Designing an antibody against an ATP synthase delta/epsilon subunit domain

The target is an ATP synthase F1 complex delta/epsilon subunit N-terminal domain-containing protein from unclassified Candidatus Omnitrophota.

Target sequence: MAPSYKLRVITPHGEAYSGDVTHTLLPAEDGLVGVLAHHAPYVTSSQGGPLRIRETDGSEKVFRVGIGFFEVAHNEATFLTQSFTSTLSH

Starting antibody Fv, numbered sequentially along each chain: VH: DVKLVESGGGLVKLGGSLKLSCAASGFTFSRNWMSWVRQTPEKRLELVAVILATGVPIYYPDTVKGRFTISRDNAQNTLYLQMSSLKSEDTALYYCARVELGFGYLLGYWGQGTTLTVSS VL: DVVMTQTPLSLPVSLGDQASISCRSSQSLDYEGKKAPLHWYLQKPGQSPKLLIYKVSNRASGVPDRFSGSGSGTDFTLKISRVEAEDLGVYFCSQSQYVPITFGGGTKLEIK

A model of the two together, with the target as the first chain:
Amino acid sequence: MAPSYKLRVITPHGEAYSGDVTHTLLPAEDGLVGVLAHHAPYVTSSQGGPLRIRETDGSEKVFRVGIGFFEVAHNEATFLTQSFTSTLSH
Amino acid sequence: DVKLVESGGGLVKLGGSLKLSCAASGFTFSRNWMSWVRQTPEKRLELVAVILATGVPIYYPDTVKGRFTISRDNAQNTLYLQMSSLKSEDTALYYCARVELGFGYLLGYWGQGTTLTVSS
Amino acid sequence: DVVMTQTPLSLPVSLGDQASISCRSSQSLDYEGKKAPLHWYLQKPGQSPKLLIYKVSNRASGVPDRFSGSGSGTDFTLKISRVEAEDLGVYFCSQSQYVPITFGGGTKLEIK
């Protein structure tokens, strides 16, 4: 079983996502940054863009996020962002 | 119960420095974002700093940037505000507040405040 | 920063009156058809601000139903249907749609 961590995505309306994930690929200032479980403490600003997550069942989801900040520490991550929308593709 | 107790306020001359403290209890301090808010003599409220759970500051208004530093000691459940180069417009009641993320980013719990007076 | 403008600055009332406080933002606070992140705080004399209403119309725990909030876009209203002595103090609106959180200038509810 791949190691996991708790991810929350917070918008002005409230908590838009909460789940256990094995990987998050986030749009940091200098490009896309991947975060695995047990990551060292890390903070970055984000200008927005695609957020890719892998949940514990192996599924991958892609969202679009706005500007904000990401923090991970103690195996918990929080993304505060202006917007969070599902990427609907068929 | 969430409790926030500010201390360290006082009378300071123009250009002086002062460090405020906020003792926190009743919640897991190390996992919560914290802030300082000031209330001017005219009763206006202004956010003056925000700090992440990890101790990284993410916000200062231009009016205090470079002069104020928010910090925290998660082992002692204490939030700090180091203020320097103080100006008369910094005279205010300073509140410690917990940032609520589950209600859409608001300040749900406030201390009783500590007063800074900057004299000429 | 989003400027929040409250009117009136002072609202003298008699106990039992209805009171109405206006809050206007310099930018729309609309959020995808959902209640705006517009909040109200009450600061009673000698106390710190306490959350009263969040997201336009949701009463915080312990807040009586004589308090109601409404509005959208740039215009928001707090109403008190029958003012009681415990309602006196300064009311602040606040927005959290945009960083940083900003506050209105306050409305003092006081006895005529």
């Amino acid at each position: 079983m791949a190691p996991s961590y708790k991810l929350r995505v917070i918008t002005p309306h409230g908590e838009a996502y909460s789940g256990d994930v094995t990987h998050t690929l986030l749009p940091a200032e200098d490009g896309l940054v991947g975060v695995l479980a047990h990551h060292a403490p890390y903070v970055t600003s984000s200008q927005g863009g695609p957020l890719r997550i892998r949940e514990t069942d192996g599924s991958e989801k892609v969202f679009r996020v706005g500007i904000g900040f990401f923090e991970v520490a103690h195996n918990e991550a929080t993304f505060l962002t202006q917007s969070f929308t599902s990427t609907l593709s068929h | 119960d969430v409790k926030l107790v500010e201390s360290g306020g006082g009378l300071v001359k123009l250009g002086g420095s002062l460090k405020l403290s906020c003792a926190a209890s009743g919640f897991t301090f190390s996992r919560n974002w914290m802030s300082w808010v000031r209330q001017t003599p005219e009763k206006r409220l202004e956010l003056v700093a925000v700090i992440l759970a990890t101790g990284v500051p993410i916000y200062y208004p231009d009016t205090v940037k470079g002069r104020f530093t928010i910090s925290r000691d998660n082992a002692q459940n204490t939030l700090y505000l180091q203020m320097s180069s103080l100006k008369s417009e910094d005279t205010a009641l300073y509140y410690c507040a917990r940032v609520e993320l589950g209600f859409g980013y608001l300040l749900g719990y406030w201390g009783q405040g500590t007063t800074l007076t900057v004299s000429s | 920063d989003v400027v929040m403008t409250q009117t009136p600055l002072s609202l003298p009332v008699s106990l039992g009156d209805q009171a109405s406080i206006s809050c206007r933002s310099s930018q729309s606070l609309d959020y995808e058809g959902k209640k705006a992140p517009l909040h109200w705080y009450l600061q009673k004399p000698g106390q710190s601000p306490k959350l009263l209403i969040y997201k336009v119309s949701n009463r915080a725990s312990g807040v009586p139903d004589r308090f109601s909030g409404s509005g959208s876009g740039t215009d928001f209203t707090l109403k008190i249907s029958r003012v009681e002595a415990e309602d006196l103090g300064v009311y602040f609106c606040s927005q959290s749609q945009y960083v940083p959180i900003t506050f209105g200038g306050g409305t003092k509810l006081e006895i005529k």

All structures and binding effects here are computed estimates that experiments would have to confirm.

Variant 1. Heavy Trp33 hydrogen-bonds to target Glu71 and rests on Leu80; light Gln97 contacts target Pro12 and Gln82. Should we expect heavy Trp33 to Tyr with light Gln97 to Leu to leave binding intact, or change it? Prediction: change it for the better, so both are kept. The old contacts survive, and heavy Leu101 and Tyr105 gain contacts with target Leu80 and Ile10, respectively. The fit may be closer, though neither replacement can be credited alone.

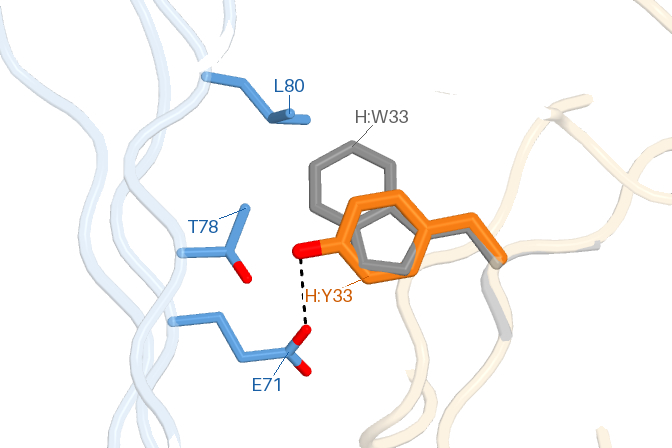
Heavy Trp33 to Tyr near target Glu71, Thr78 and Leu80, with the old side chain gray, the new orange and the target blue. Here and below, any dashes link polar atoms that lie close in one sampled model; the text follows the consensus of the predictions, so the two can differ.

Variant 2. Light Lys35, in CDR-L1, only grazes target His13. Should light Lys35 to Glu be avoided? Prediction: no, it boosts binding and is kept. Glutamate also just brushes His13, so the contacts do not explain the gain.

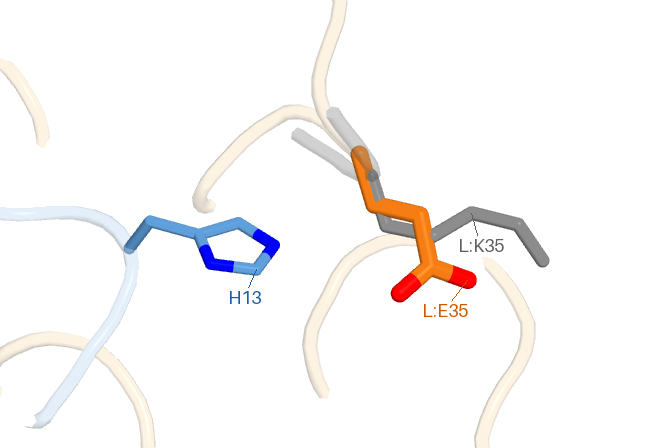
Light Lys35 to Glu near target His13.

Variant 3. Heavy Gly104, in CDR-H3, lightly touches target Thr11 through Gly14. Does heavy Gly104 to Ser reduce predicted affinity? Prediction: yes, it does. Serine hydrogen-bonds to the target Pro12 backbone, but heavy Leu101 loses target Leu80. The loop may need glycine's small size or backbone freedom.

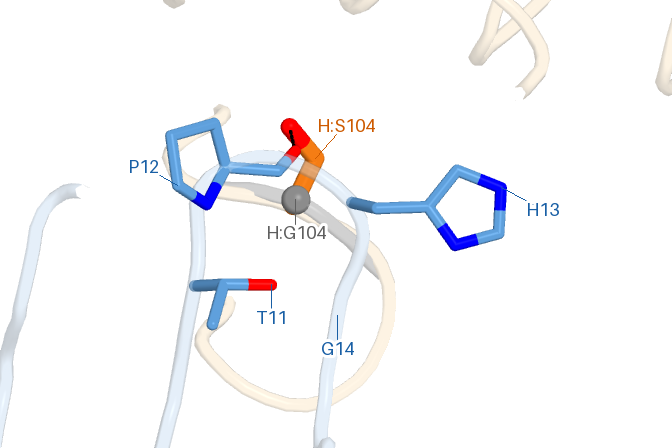
Heavy Gly104 to Ser beside target Thr11 through Gly14.

Variant 4. Light Tyr31 lies against target Pro12 and His13, light Leu97 against Pro12, and both hydrogen-bond to target Gln82. Does light Tyr31 to Leu with light Leu97 to Ile improve binding, or is it a liability? Prediction: it is a severe liability. No reliable bound arrangement emerges, leaving the cause uncertain.

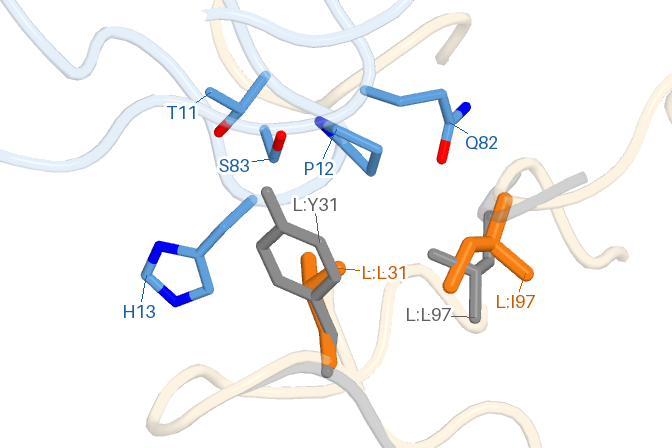
Light Tyr31 to Leu and Leu97 to Ile, overlaid on the earlier pose near target Pro12, His13 and Gln82.

Variant 5. Heavy Ala53 barely reaches target Glu71, and heavy Phe103 skims target His13 and Gly14. Will heavy Ala53 to Lys with heavy Phe103 to Tyr leave binding intact, or change it? Prediction: change it for the better, and both carry forward. Lys53 forms a salt bridge with target Glu71 and a hydrogen bond to Thr78, while Tyr103 stays peripheral. Charge pairing plausibly helps, but neither replacement is tested alone.

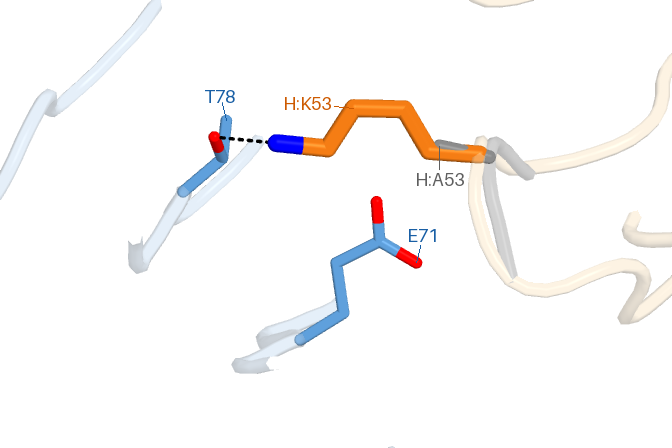
Heavy Ala53 to Lys near target Glu71 and Thr78.

Variant 6. Heavy Val56, in CDR-H2, rests on target Val43. Should heavy Val56 to Pro be avoided? Prediction: yes, binding drops. The Val43 contact remains, so the cost may come from proline constraining the backbone.

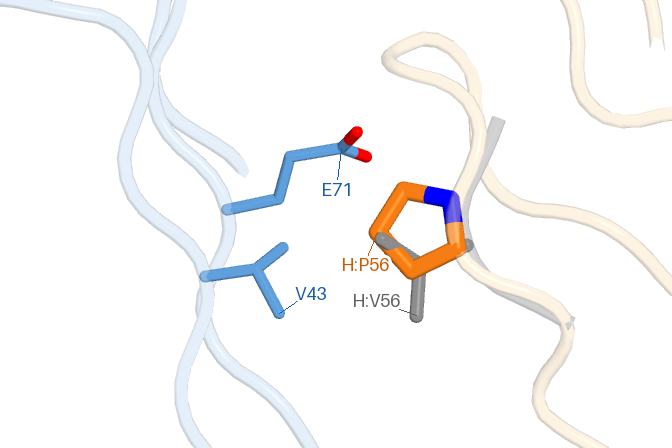
Heavy Val56 to Pro near target Val43 and Glu71.

Variant 7. Light Tyr31 covers target Pro12 and His13 and hydrogen-bonds to the Gln82 backbone. Does light Tyr31 to Arg lower modelled affinity? Prediction: yes, sharply. Arginine keeps the His13 contact and the hydrogen bond but loses Pro12, and light Leu97 loses its bond to target Gln82. A flexible, charged side chain probably cannot match a flat ring against proline.

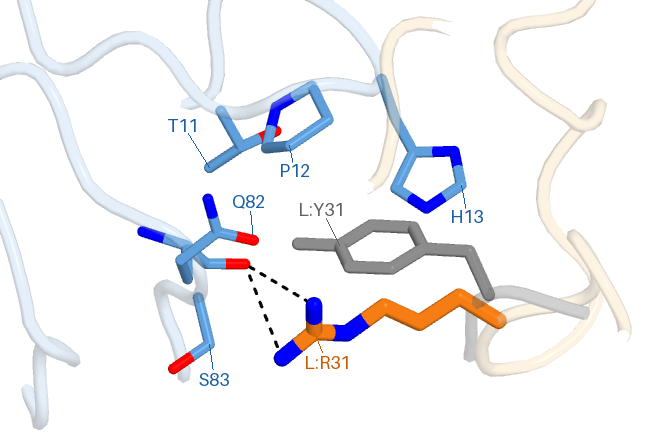
Light Tyr31 to Arg near target Pro12, His13 and Gln82.

Variant 8. Heavy Gly102 makes only glancing contact with target Gly14 and Glu15. Is heavy Gly102 to Lys an improvement or a liability? Prediction: it improves binding and joins the best design so far. Its backbone now hydrogen-bonds to that of target Glu15. No salt bridge appears, so the benefit may lie in how the loop sits.

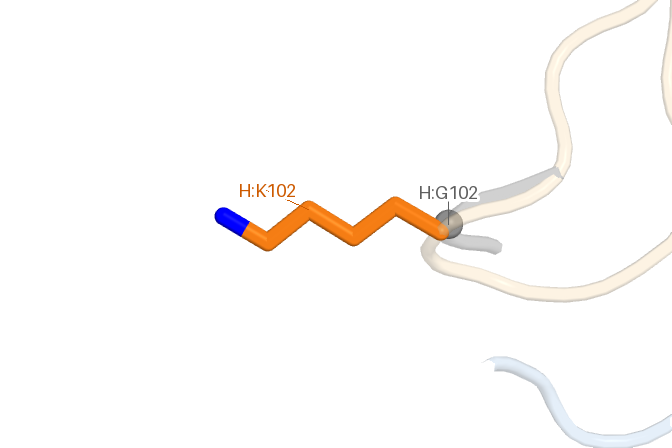
Heavy Gly102 to Lys, with no target residue near enough to draw.

Variant 9. Heavy Tyr103 skims target Pro12 through Gly14, while light Tyr31 contacts target Pro12, His13 and Gln82. Should we expect heavy Tyr103 to Glu with light Tyr31 to Phe to change binding? Prediction: it stays about the same, and neither is adopted. Glu103 remains peripheral; Phe31 gives up the Gln82 hydrogen bond but lies against target Thr11, Pro12 and His13. The ring seems to matter more than its hydroxyl, unless the replacements offset each other.

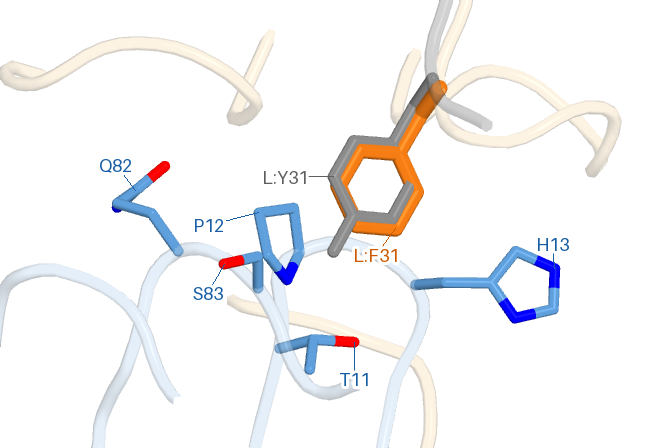
Light Tyr31 to Phe near target Thr11, Pro12, His13 and Gln82.

Variant 10. Heavy Leu52 nestles against target Val43 and Glu71, and light Tyr31 against target Pro12 and His13. Should heavy Leu52 to Phe with light Tyr31 to Lys be avoided? Prediction: yes, binding falls steeply. The complex cannot be modelled with confidence; crowding at heavy 52 or losing the ring at light 31 could be responsible.

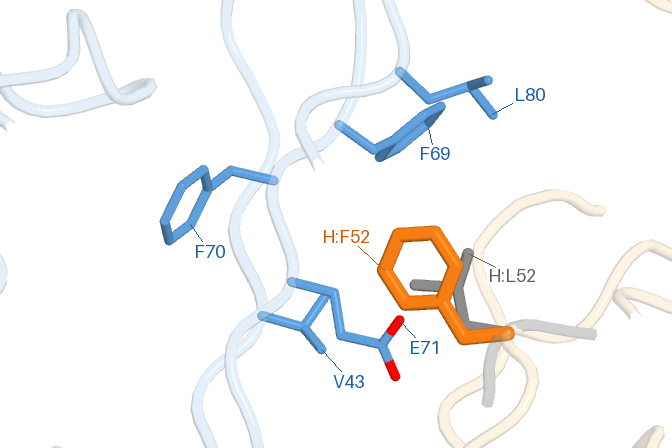
Heavy Leu52 to Phe near target Val43, Phe69 and Glu71.

Variant 11. Heavy Gly104 sits alongside target Thr11 through Gly14. Does heavy Gly104 to Thr reduce predicted affinity? Prediction: yes, greatly. Like serine, threonine hydrogen-bonds to the target Pro12 backbone, yet it costs more, suggesting that added bulk outweighs the bond.

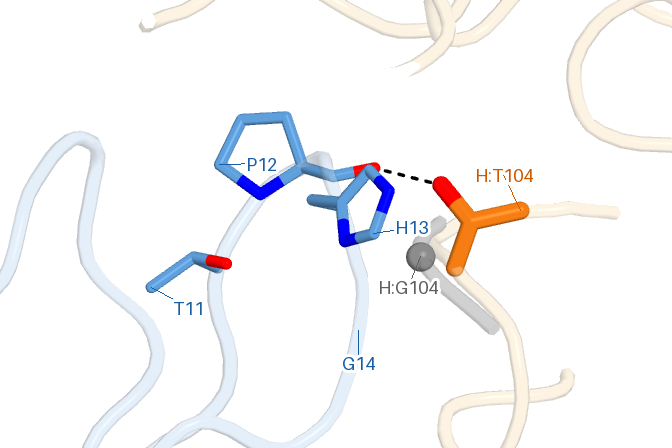
Heavy Gly104 to Thr beside target Thr11 through Gly14.

Variant 12. Heavy Leu101 sits on the hydrophobic target pair Ile10 and Leu80. Does heavy Leu101 to Phe improve binding, or is it a liability? Prediction: it is a liability. Both contacts persist, so the rigid ring may simply fit this patch less well.

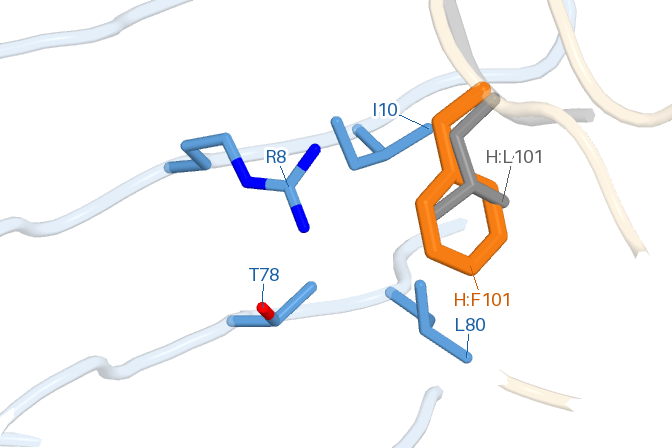
Heavy Leu101 to Phe near target Ile10 and Leu80.

Variant 13. Light Lys55 leans on target His13 and hydrogen-bonds to its backbone; heavy Leu101 contacts target Ile10 and Leu80. Will heavy Leu101 to Phe with light Lys55 to Asn leave binding intact, or change it? Prediction: change it for the worse. Phe101 keeps its contacts, while the shorter Asn55 loses the hydrogen bond. Since Phe101 alone is unfavorable, asparagine's share is unclear.

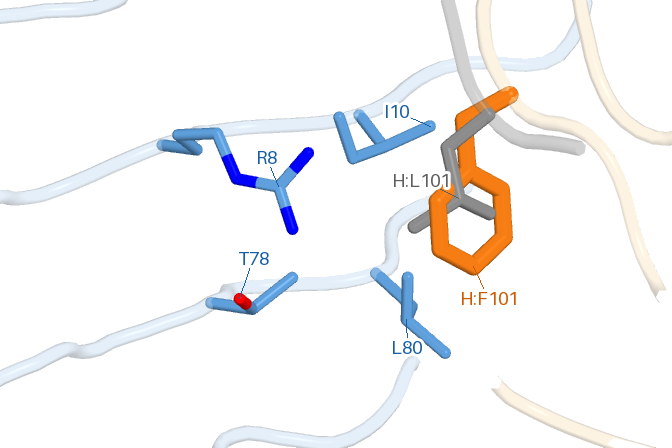
Heavy Leu101 to Phe beside target Arg8, Ile10, Thr78 and Leu80.

Variant 14. Heavy Tyr33 contacts target Glu71 and Leu80. Heavy Tyr105 lies against target Ile10, Thr11, Pro12 and Leu80 and hydrogen-bonds to the Ile10 and Thr81 backbones. Should heavy Tyr33 to Glu with heavy Tyr105 to Leu be avoided? Prediction: yes, binding weakens. Glu33 puts negative charge beside target Glu71, and Leu105 merely brushes Pro12. Repulsion and lost contacts could both contribute.

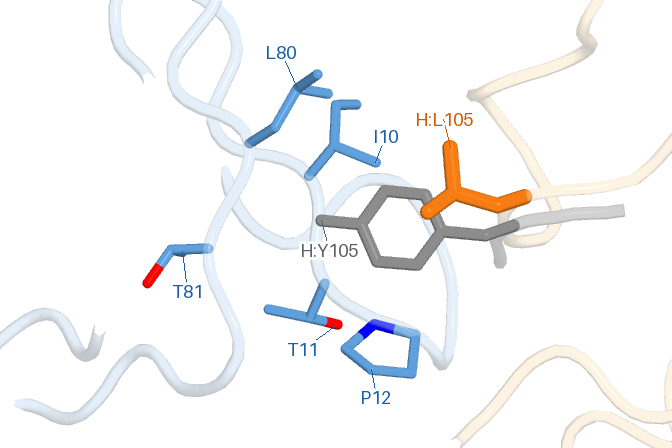
Heavy Tyr105 to Leu near target Ile10, Pro12, Leu80 and Thr81.

Variant 15. Heavy Tyr105 links the target's Ile10–Pro12 stretch with Leu80 and Thr81. Does heavy Tyr105 to Trp lower modelled affinity? Prediction: yes, by a wide margin. Tryptophan loses the hydrogen bonds and only grazes target Pro12 and Leu80. This site apparently suits tyrosine's shape and hydroxyl rather than just any aromatic ring.

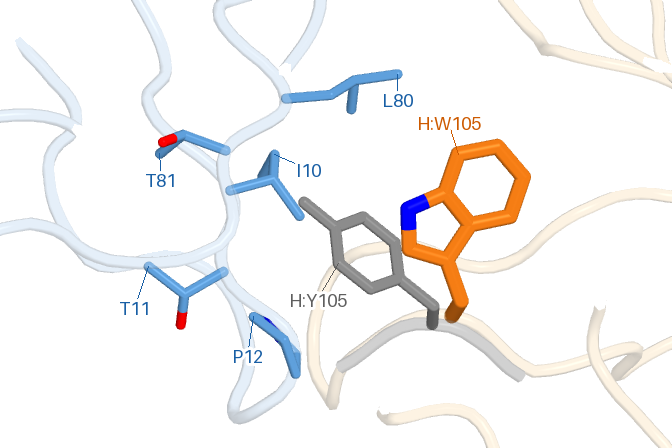
Heavy Tyr105 to Trp near target Ile10, Pro12, Leu80 and Thr81.

Variant 16. Heavy Leu52 touches target Val43 and Glu71, and heavy Ile58 rests on target Phe69. Is heavy Leu52 to Met with heavy Ile58 to His an improvement or a liability? Prediction: a major liability. The local contacts remain and Met52 also reaches Phe69, but heavy Tyr105 loses target Ile10 and Thr11. The pair may shift the antibody's seating.

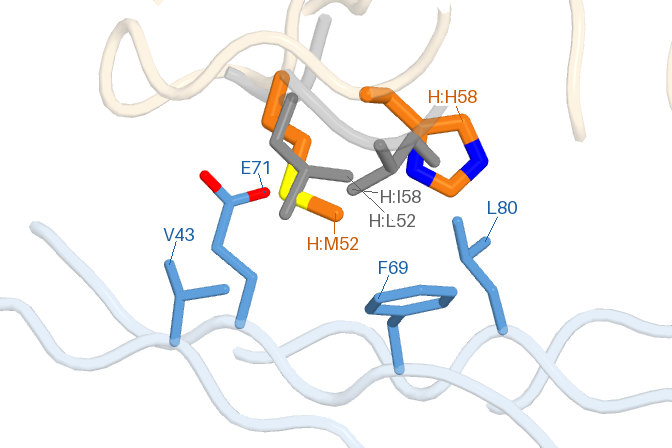
Heavy Leu52 to Met and Ile58 to His near target Val43, Phe69 and Glu71.

Variant 17. Heavy Lys53 engages target Glu71 and Thr78, while heavy Tyr105 spans target Ile10 to Pro12, Leu80 and Thr81. Should we expect heavy Lys53 to Tyr with heavy Tyr105 to His to change binding? Prediction: yes, much for the worse. Tyr53 still touches Glu71 but trades its hydrogen bonds for one to the target Glu76 backbone. His105 holds only Thr11 and Pro12, and heavy Leu52 loses target Val43. Any of these losses might matter.

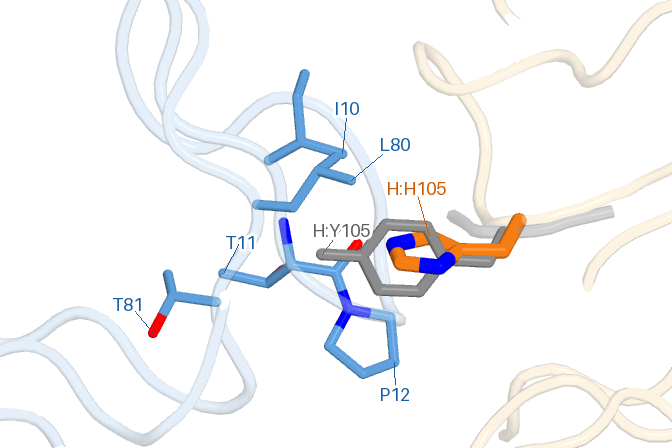
Heavy Tyr105 to His near target Ile10, Thr11, Pro12 and Leu80.

Variant 18. Light Val99, in CDR-L3, scarcely touches target Gln82. Should light Val99 to Leu be avoided? Prediction: not necessarily; it is roughly neutral and is not adopted. Leucine makes no lasting target contact, consistent with a peripheral position.

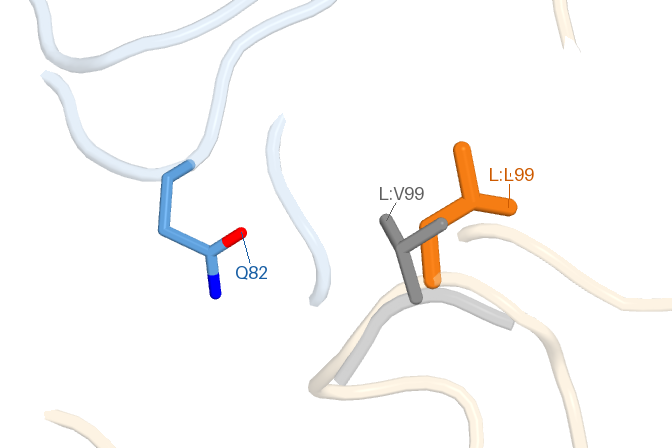
Light Val99 to Leu near target Gln82.

The best design overall is variant 8, predicted to bind far better than the start. It carries heavy Trp33 to Tyr, Ala53 to Lys, Gly102 to Lys and Phe103 to Tyr, plus light Lys35 to Glu and Gln97 to Leu.

Final sequence: VH: DVKLVESGGGLVKLGGSLKLSCAASGFTFSRNYMSWVRQTPEKRLELVAVILKTGVPIYYPDTVKGRFTISRDNAQNTLYLQMSSLKSEDTALYYCARVELKYGYLLGYWGQGTTLTVSS VL: DVVMTQTPLSLPVSLGDQASISCRSSQSLDYEGKEAPLHWYLQKPGQSPKLLIYKVSNRASGVPDRFSGSGSGTDFTLKISRVEAEDLGVYFCSQSLYVPITFGGGTKLEIK

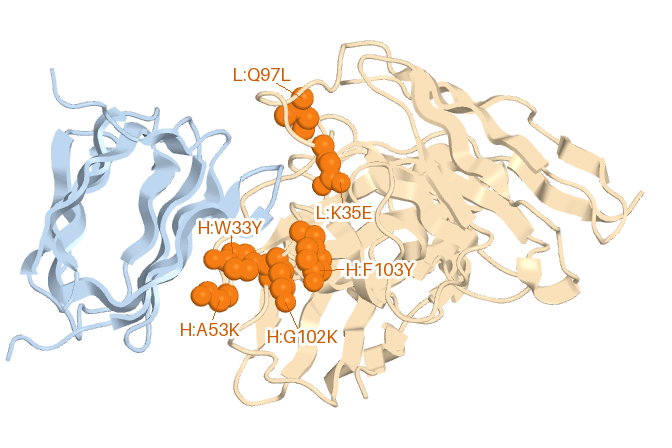
The final complex, with the target pale blue, the antibody pale orange and changed side chains as orange spheres.

Around target Ile10, Pro12 and Leu80, the predictions favor tyrosine at heavy 105, leucine at heavy 101, glycine at heavy 104 and an aromatic ring at light 31, with light Leu97 and Lys55 supporting the hold on Pro12 and His13. They also favor heavy Lys102, which pairs backbones with target Glu15. Around target Glu71, they favor hydrogen-bonding or positive partners, as in heavy Tyr33, Lys53 and Thr54, with heavy Arg31 meeting target Glu76. Beside target Val43 and Phe69, they favor keeping aliphatic heavy Leu52, Val56 and Ile58. They argue against extra bulk at heavy 101, 104 or 105, proline at heavy 56, a basic residue at light 31 and, more tentatively, negative charge next to target Glu71.